# Designing a minibinder for a DUF7716 domain-containing protein

The target is a DUF7716 domain-containing protein from Pseudomonadota, and the sequence used here may be a single domain of it.

Target sequence: MATAPRRLPNEFASTMRLLDAISDLSNLNDNDTIFARKPWTHQSEACVAPLDRESRVPEAIKKLGLDYFLEVSVANEILAVFGERTPTIDEVCELILFYAENDAFPEWIFPSSS

The binding site spans helices, a short strand and several loops, and it mixes hydrophobic side chains with acidic ones. The binder is an 81-residue minibinder.

Starting binder sequence: MSVSIYTVILRIVRLPNGRLRLDGLEIDGEPVPIRRRRAEIVAAIDRLGLDPEDFPVLQIVDRTVTLRYDEDRNRLEIIPQ

The two are predicted to dock like this:
Amino acid sequence: MATAPRRLPNEFASTMRLLDAISDLSNLNDNDTIFARKPWTHQSEACVAPLDRESRVPEAIKKLGLDYFLEVSVANEILAVFGERTPTIDEVCELILFYAENDAFPEWIFPSSS
Amino acid sequence: MSVSIYTVILRIVRLPNGRLRLDGLEIDGEPVPIRRRRAEIVAAIDRLGLDPEDFPVLQIVDRTVTLRYDEDRNRLEIIPQ
Repeated sequence: MATAPRRLPNEFASTMRLLDAISDLSNLNDNDTIFARKPWTHQSEACVAPLDRESRVPEAIKKLGLDYFLEVSVANEILAVFGERTPTIDEVCELILFYAENDAFPEWIFPSSS
Repeated sequence: MSVSIYTVILRIVRLPNGRLRLDGLEIDGEPVPIRRRRAEIVAAIDRLGLDPEDFPVLQIVDRTVTLRYDEDRNRLEIIPQ
């Protein structure tokens, strides 16, 4: 195993991957927002925090180089597209990433998409 | 003082849990901080009094509404019918 020093891309409070936040959605505070480093992938650096008092990205988050990704409450609500089916983590990530990028659902959730 | 009024087309989808959710919106020409207010838009849609039974599950239905943005308060409202 290599012993070379390794600097995490973010401070300790923001060391999670976007996949970690998405996997833990049900335990996150609905009043928080997910922030993530672009380009957004499941491996993106991310953190979860409230918006500032003016409903904008906090300066500490901007300093980390993270962008507004998606509100926790919105992420949890859009999972309802799966109905009573239990989605895989890959399906959940694909949905969340697409919705954050596009403000719209991906076509594959619609039964008659063309 | 800084109030903007827009006519917008909401693309609305009924989810399997019965809730109405945004599947995009169209505003001609004006960049509005709507993308950071999706939870507020959902709440405002609920206040429109739409009957979810009029919306087929997982199908997109358009609705034209008036959107009011109060810049000084950083608040967004959808004006019912």

On the target, Y68 to E71 form the strand, E77, A80 and V81 lie on a helix, and D103, F105 and F110 sit in loops. All structures and binding effects described here are predicted by computation, and none is measured in an experiment.

Each variant is built on and compared with the reference, the best design up to that point, which at first is the starting binder. Replacements are always in the binder, and target residues are labelled as such.

## The second strand, nearby loops and the helix

The first variant combines L to M at position 22, in the second strand, with R to Q at position 36, in the loop before the helix. The pair is predicted to be helpful and becomes the reference. M22 keeps the backbone hydrogen bond to target Y99, and its flexible side chain also reaches target D103. Q36 still rests against target Y68, although this model lacks the backbone hydrogen bond that R36 makes there. Binder L15 gains contact with target V81. The added packing may explain the gain, but neither replacement is tested alone.

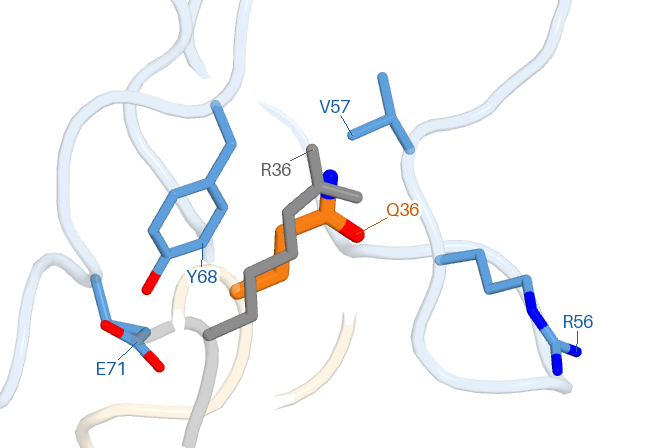
R to Q at position 36, with the old side chain in gray, the new one in orange and target R56, V57, Y68 and E71 in blue. Dashes in these pictures mark polar contacts in a single prediction; some don't hold up in repeat predictions, and the text doesn't count them.

P to W at position 16, in the loop between the first two strands, is predicted to be harmful. Proline lies against target V81 and G83. Tryptophan keeps both contacts, adds target F82 and donates a hydrogen bond to the backbone of target V81. These contacts do not explain the loss; possibly the turn benefits from proline's rigidity. P16 stays.

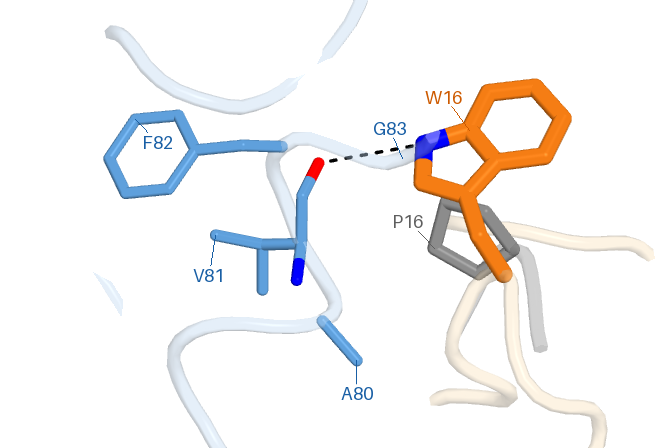
P to W at position 16, beside target A80, V81, F82 and G83.

In the helix, A to R at position 39 is predicted to be harmless, with no real gain, so the reference is unchanged. Alanine touches target E71 and bonds to it through the backbone. Arginine only grazes target E71, S73, V74 and D30 to D32, and binder R38 loses its backbone bond to target E71. The new positive charge forms no salt bridge despite the acids nearby.

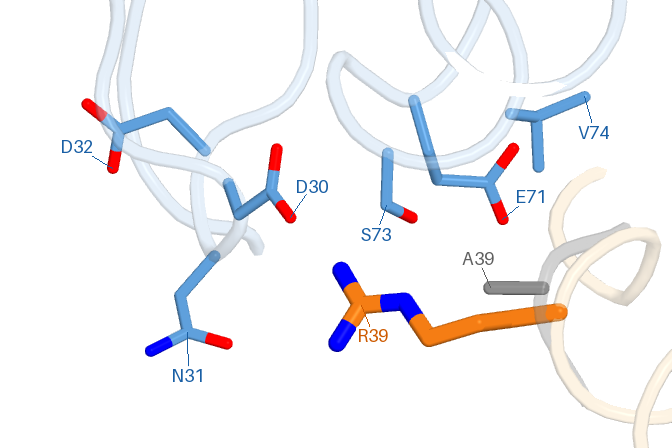
A to R at position 39, with target D30 to D32, E71, S73 and V74.

D to Q at position 23, in the second strand, is predicted to be harmful and is not kept. Aspartate sits against target A104 and F105 and hydrogen-bonds to the latter's backbone. Glutamine does the same and also reaches target F110, while binder L15 loses target V81. The local contacts offer little explanation, though a short, charged carboxylate may suit this backbone better than a longer, neutral amide.

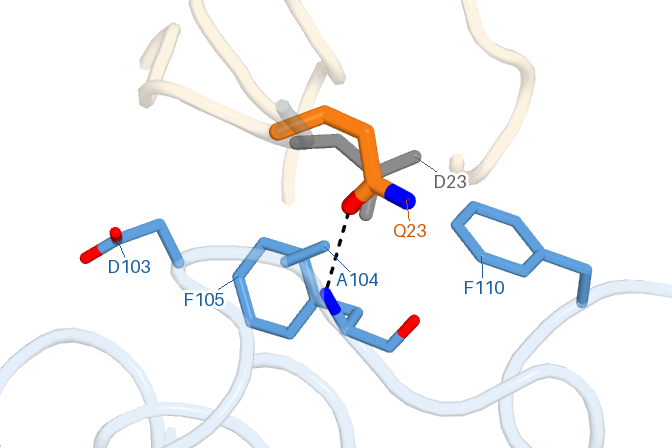
D to Q at position 23, with target D103, A104, F105 and F110.

I to P at position 60, in a later loop, is predicted to be helpful and is carried forward. Both residues lie against target F110, so no new contact accounts for the gain. Proline may stiffen the loop while still offering a nonpolar surface to the aromatic ring.

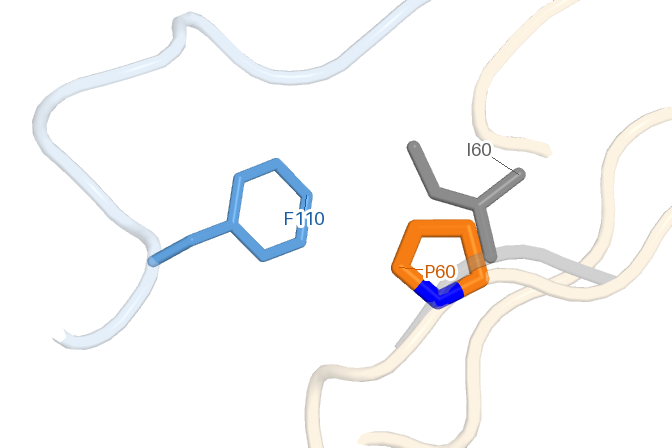
I to P at position 60, next to target F110.

## The hydrophobic patch, the helix and the rim

In the first strand, L to Y at position 15 is predicted to be very harmful, and leucine stays. L15 fits among target A80, V81 and F105. Tyrosine trades target V81 for I78, while binder N17 loses target A80 and binder M22 loses target D103. The larger ring with its polar tip probably fits this nonpolar patch poorly and unsettles the surrounding contacts.

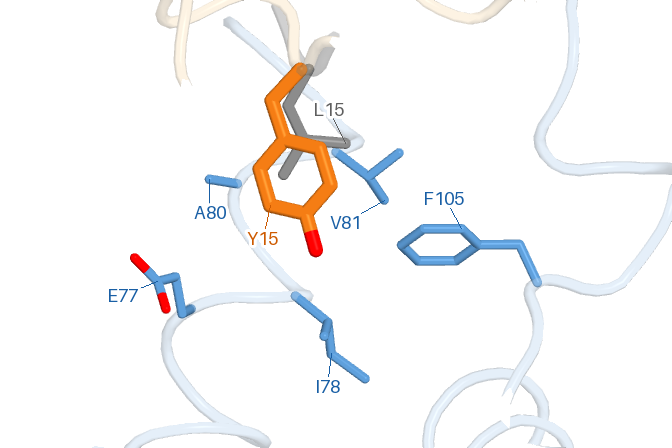
L to Y at position 15, among target E77, I78, A80, V81 and F105.

A to V at position 39 is predicted to be harmless but brings no advantage, so alanine remains. Valine reproduces both the packing and the backbone hydrogen bond with target E71. Together with the arginine variant, this suggests that the side chain here matters little.

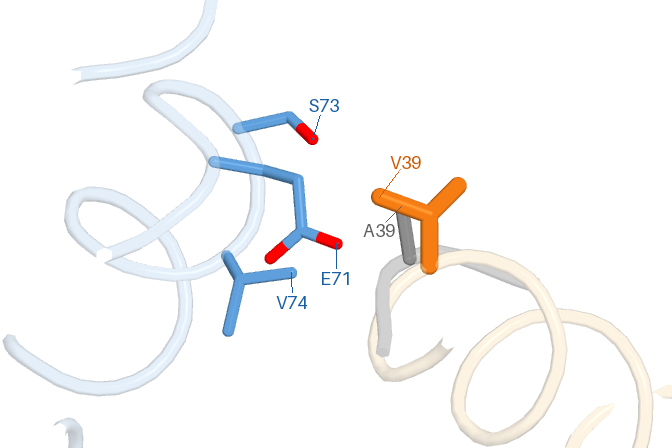
A to V at position 39, with target E71, S73 and V74.

D to Y at position 23 is predicted to be strongly harmful and is dropped. Tyrosine touches target F105 and F110 but gives up the hydrogen bond to the backbone of target F105, and binder M22 loses target D103. As with glutamine, reaching more aromatic surface does not appear to compensate for removing aspartate. The missing hydrogen bond may explain why this penalty is larger.

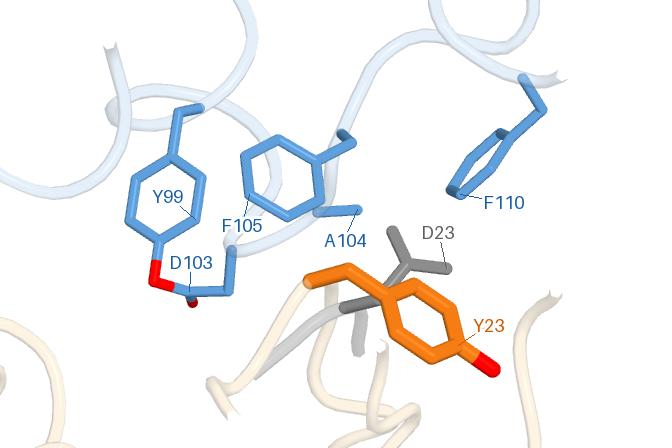
D to Y at position 23, with target Y99, D103, A104, F105 and F110.

The next variant pairs L to A at position 15 with R to W at position 38, in the helix. It is predicted to be very harmful, and neither replacement is kept. A15 reaches only target A80, losing V81 and F105. In the reference, R38 forms salt bridges with target E71 and D103 and hydrogen bonds to the backbones of target F69 and A100. Tryptophan exchanges these for packing against target V74 and D103 and a hydrogen bond to target Y99. Both the lost hydrophobic contact and the lost charge pairing could contribute.

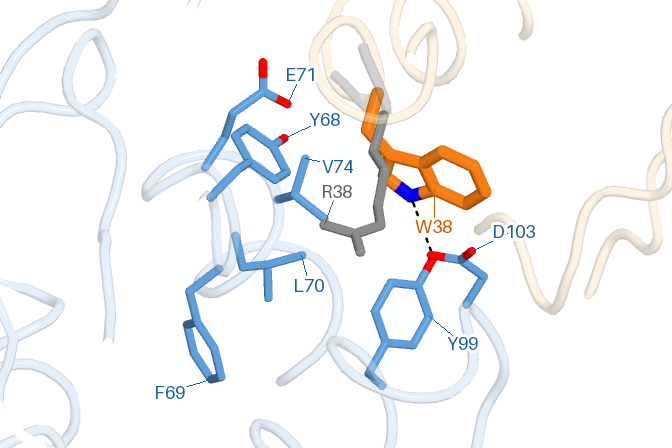
R to W at position 38, with target Y68 to E71, V74, Y99 and D103.

E to K at position 71, in a binder loop, is predicted to be harmless, leaving the reference as it is. Either residue bonds to target R56 through its own backbone, which probably explains why reversing the side chain's charge makes so little difference.

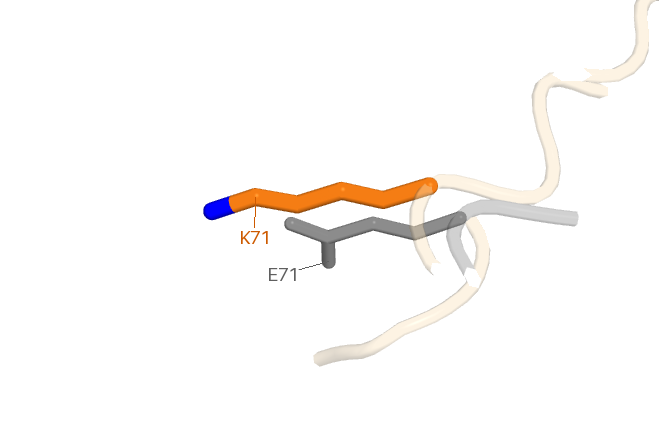
E to K at binder position 71, with no target residue close enough to be drawn.

Together, P to V at position 16 and D to M at position 23 are predicted to be severely harmful and are not adopted. The reference places P16 against target V81 and G83 and bonds D23 to the backbone of target F105. The variant cannot be placed reliably on the target, so its contacts are unknown. Other replacements at each position are unfavorable alone, making either a plausible cause.

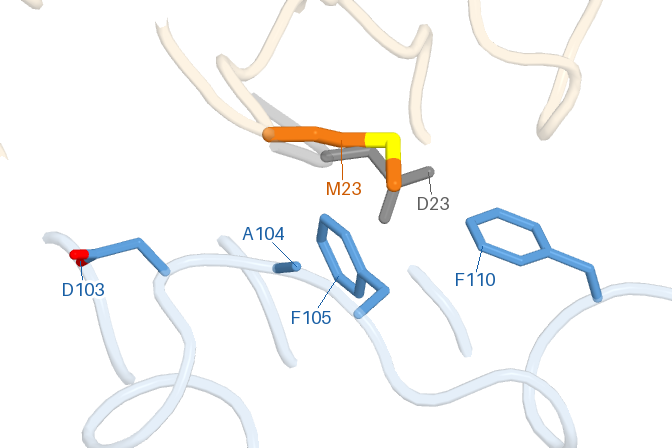
D to M at position 23, with target D103, A104, F105 and F110.

R to P at position 38 is predicted to be very harmful, so arginine stays. Its salt bridges and hydrogen bonds disappear, and proline makes no lasting contact with the target. The binder shifts, losing the contact of L15 with target V81 and the backbone bond of M22 to target Y99. This variant isolates position 38, but proline both removes the charge and restricts the backbone, and either effect may matter.

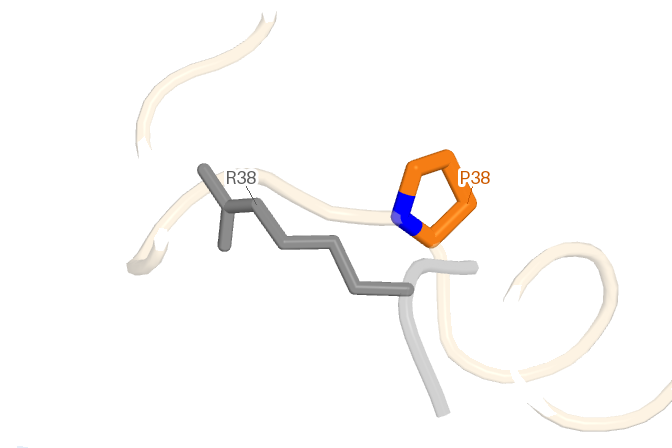
R to P at position 38, with the old binder laid onto the new pose and no target residue near enough to be drawn.

## The first two strands and the loop before the helix

R to A at position 21, in the second strand, comes with P to L at position 33, in the loop before the helix. This combination is predicted to be helpful and becomes the reference. Position 21 gives up a salt bridge with target E77 and instead touches target F105. L33 settles against target N102, where proline has no consistent contact. Binder L15 also gains target E77, and binder I34 gains a backbone bond to target D103, although binder R35 now lies near the like-charged target K38. A smaller side chain and a freer loop may allow a closer fit, but their contributions cannot be separated.

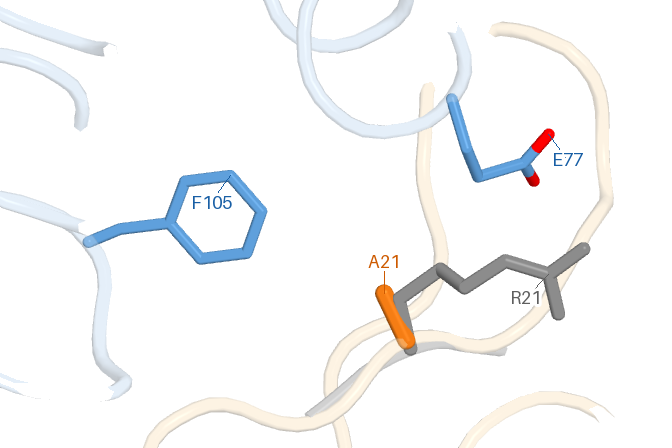
R to A at position 21, with target E77 and F105.

L to G at position 15, together with R to V at loop position 37, is predicted to be strongly harmful and is discarded. Glycine loses all of leucine's packing against target E77, A80, V81 and F105. Valine keeps neither arginine's contact with target L51 nor its backbone bonds to target Y68 and E71. Binder L33 and I34 also lose their partners. Separate parts of the interface suffer at once, so neither replacement alone can be blamed.

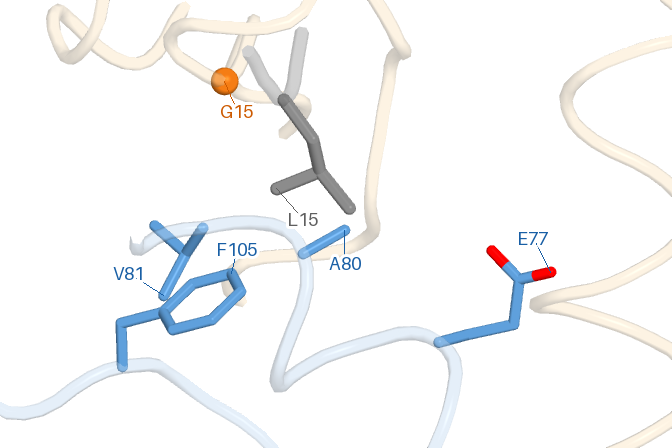
L to G at position 15, with target E77, A80, V81 and F105.

Within the loop, I to T at position 34 and Q to R at position 36 are jointly predicted to be harmful, and the reference stands. R36, the starting residue, regains its backbone bond to target Y68. However, T34 loses the backbone bond to target D103, and binder R35 loses its salt bridge with target E101 and its hydrogen bonds to target E101 and D103. Those losses seem to outweigh the recovered bond.

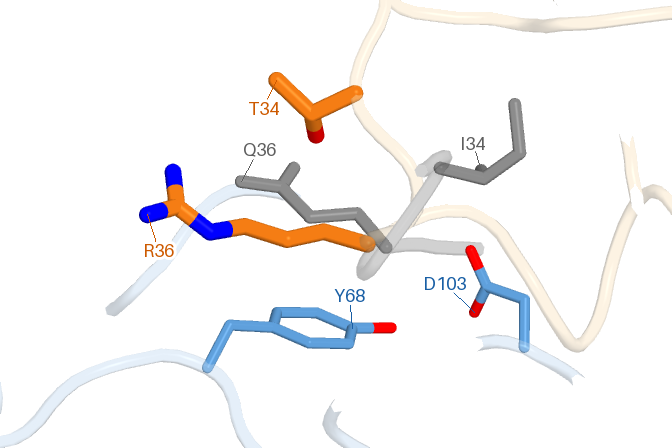
Q to R at position 36 and I to T at position 34, with target Y68 and D103.

A variant with D to L at position 23 and I to N at position 34 is predicted to be severely harmful and is not retained. In the reference, these positions hydrogen-bond to target F105 and D103, respectively. No dependable arrangement of the new complex emerges, so there are no new contacts to interpret. The result fits a preference for aspartate at position 23, although asparagine may contribute.

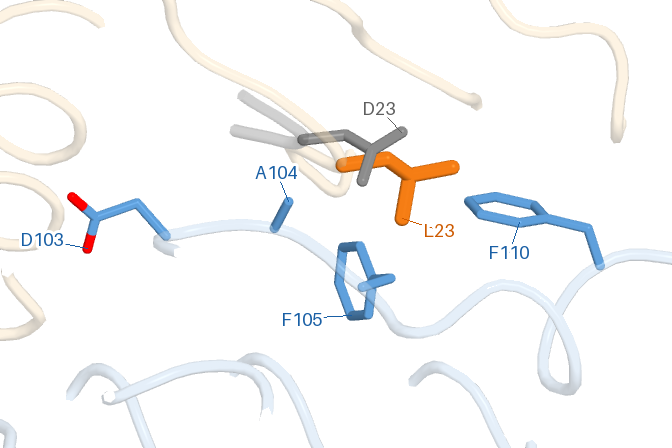
D to L at position 23, with the variant laid onto the earlier design's pose beside target D103, A104, F105 and F110.

Combining N to M at loop position 17 with G to M at position 24, in the second strand, is predicted to be very harmful, so both are left out. M17 touches target A80, as asparagine does. G24 makes a backbone-to-backbone hydrogen bond with target D103, whereas M24 only brushes that residue, and binder M22 and L33 lose nearby packing. Glycine may be what lets the backbones approach, though the pair does not isolate it.

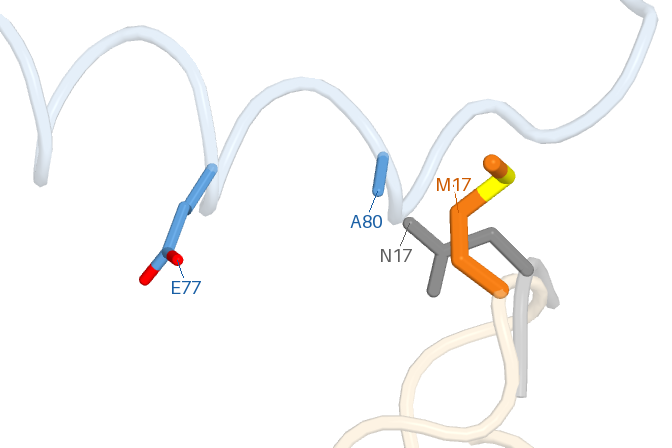
N to M at position 17, with target E77 and A80.

R to F at loop position 35 is predicted to be harmful, and arginine is retained. Phenylalanine removes the positive charge near target K38, but also the salt bridge with target E101 and the hydrogen bonds to target E101 and D103. It makes only glancing contact with target Y68. Binder R37 gains target S55 while losing its backbone bonds to target Y68 and E71. The polar contacts of R35 appear to be worth more than any repulsion they bring.

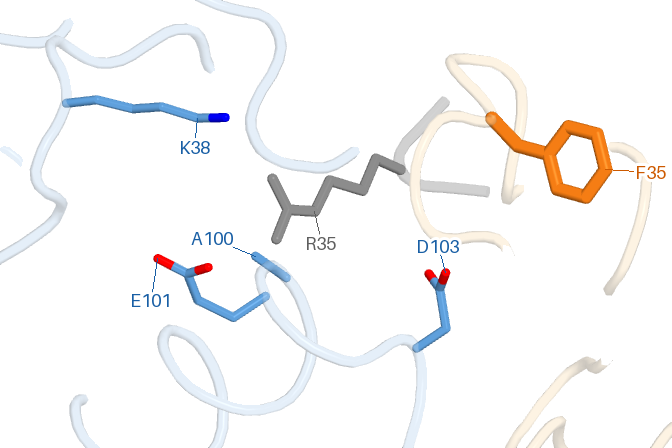
R to F at position 35, with target K38, A100, E101 and D103.

## The whole interface

The best design carries L to M at position 22, R to Q at position 36, I to P at position 60, R to A at position 21 and P to L at position 33. Taken together, these replacements are predicted to be very helpful relative to the start, and the interface is modelled with confidence. Target E77 still has a salt bridge in this model, now with binder R19.

Final binder sequence: MSVSIYTVILRIVRLPNGRLAMDGLEIDGEPVLIRQRRAEIVAAIDRLGLDPEDFPVLQPVDRTVTLRYDEDRNRLEIIPQ

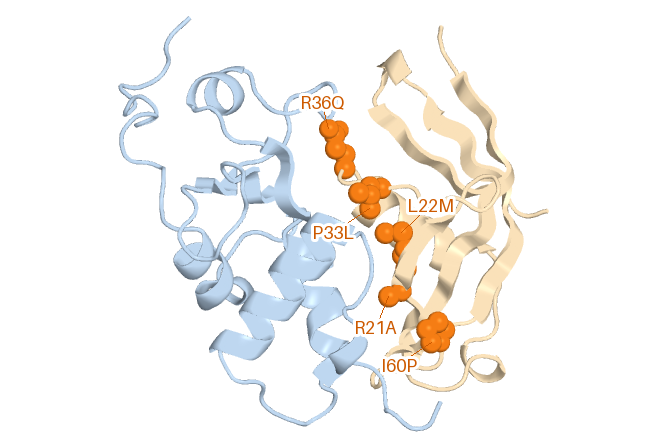
The whole final complex, with the target in pale blue, the binder in pale orange and side chains that differ from the start as orange spheres.

On the hydrophobic part of the site, the predictions favor compact nonpolar side chains: leucine at position 15 against target A80, V81 and F105, proline at position 16 against target V81, and proline at position 60 against target F110. On the polar part, they favor aspartate at position 23 for the backbone of target F105, arginine at position 38 for target E71 and D103, and arginine at position 35 for target E101.

With evidence only from paired replacements, they also favor binder A21 with L33, M22 with Q36, and keeping G24, I34 and R37, whose backbones bond to the target. Positions 39 and 71 tolerate the replacements tried. The predictions argue against bulky aromatics at positions 15, 16 and 23, against replacing D23 or the arginines at positions 35 and 38, and, less directly, against shrinking L15 or adding bulk at position 24.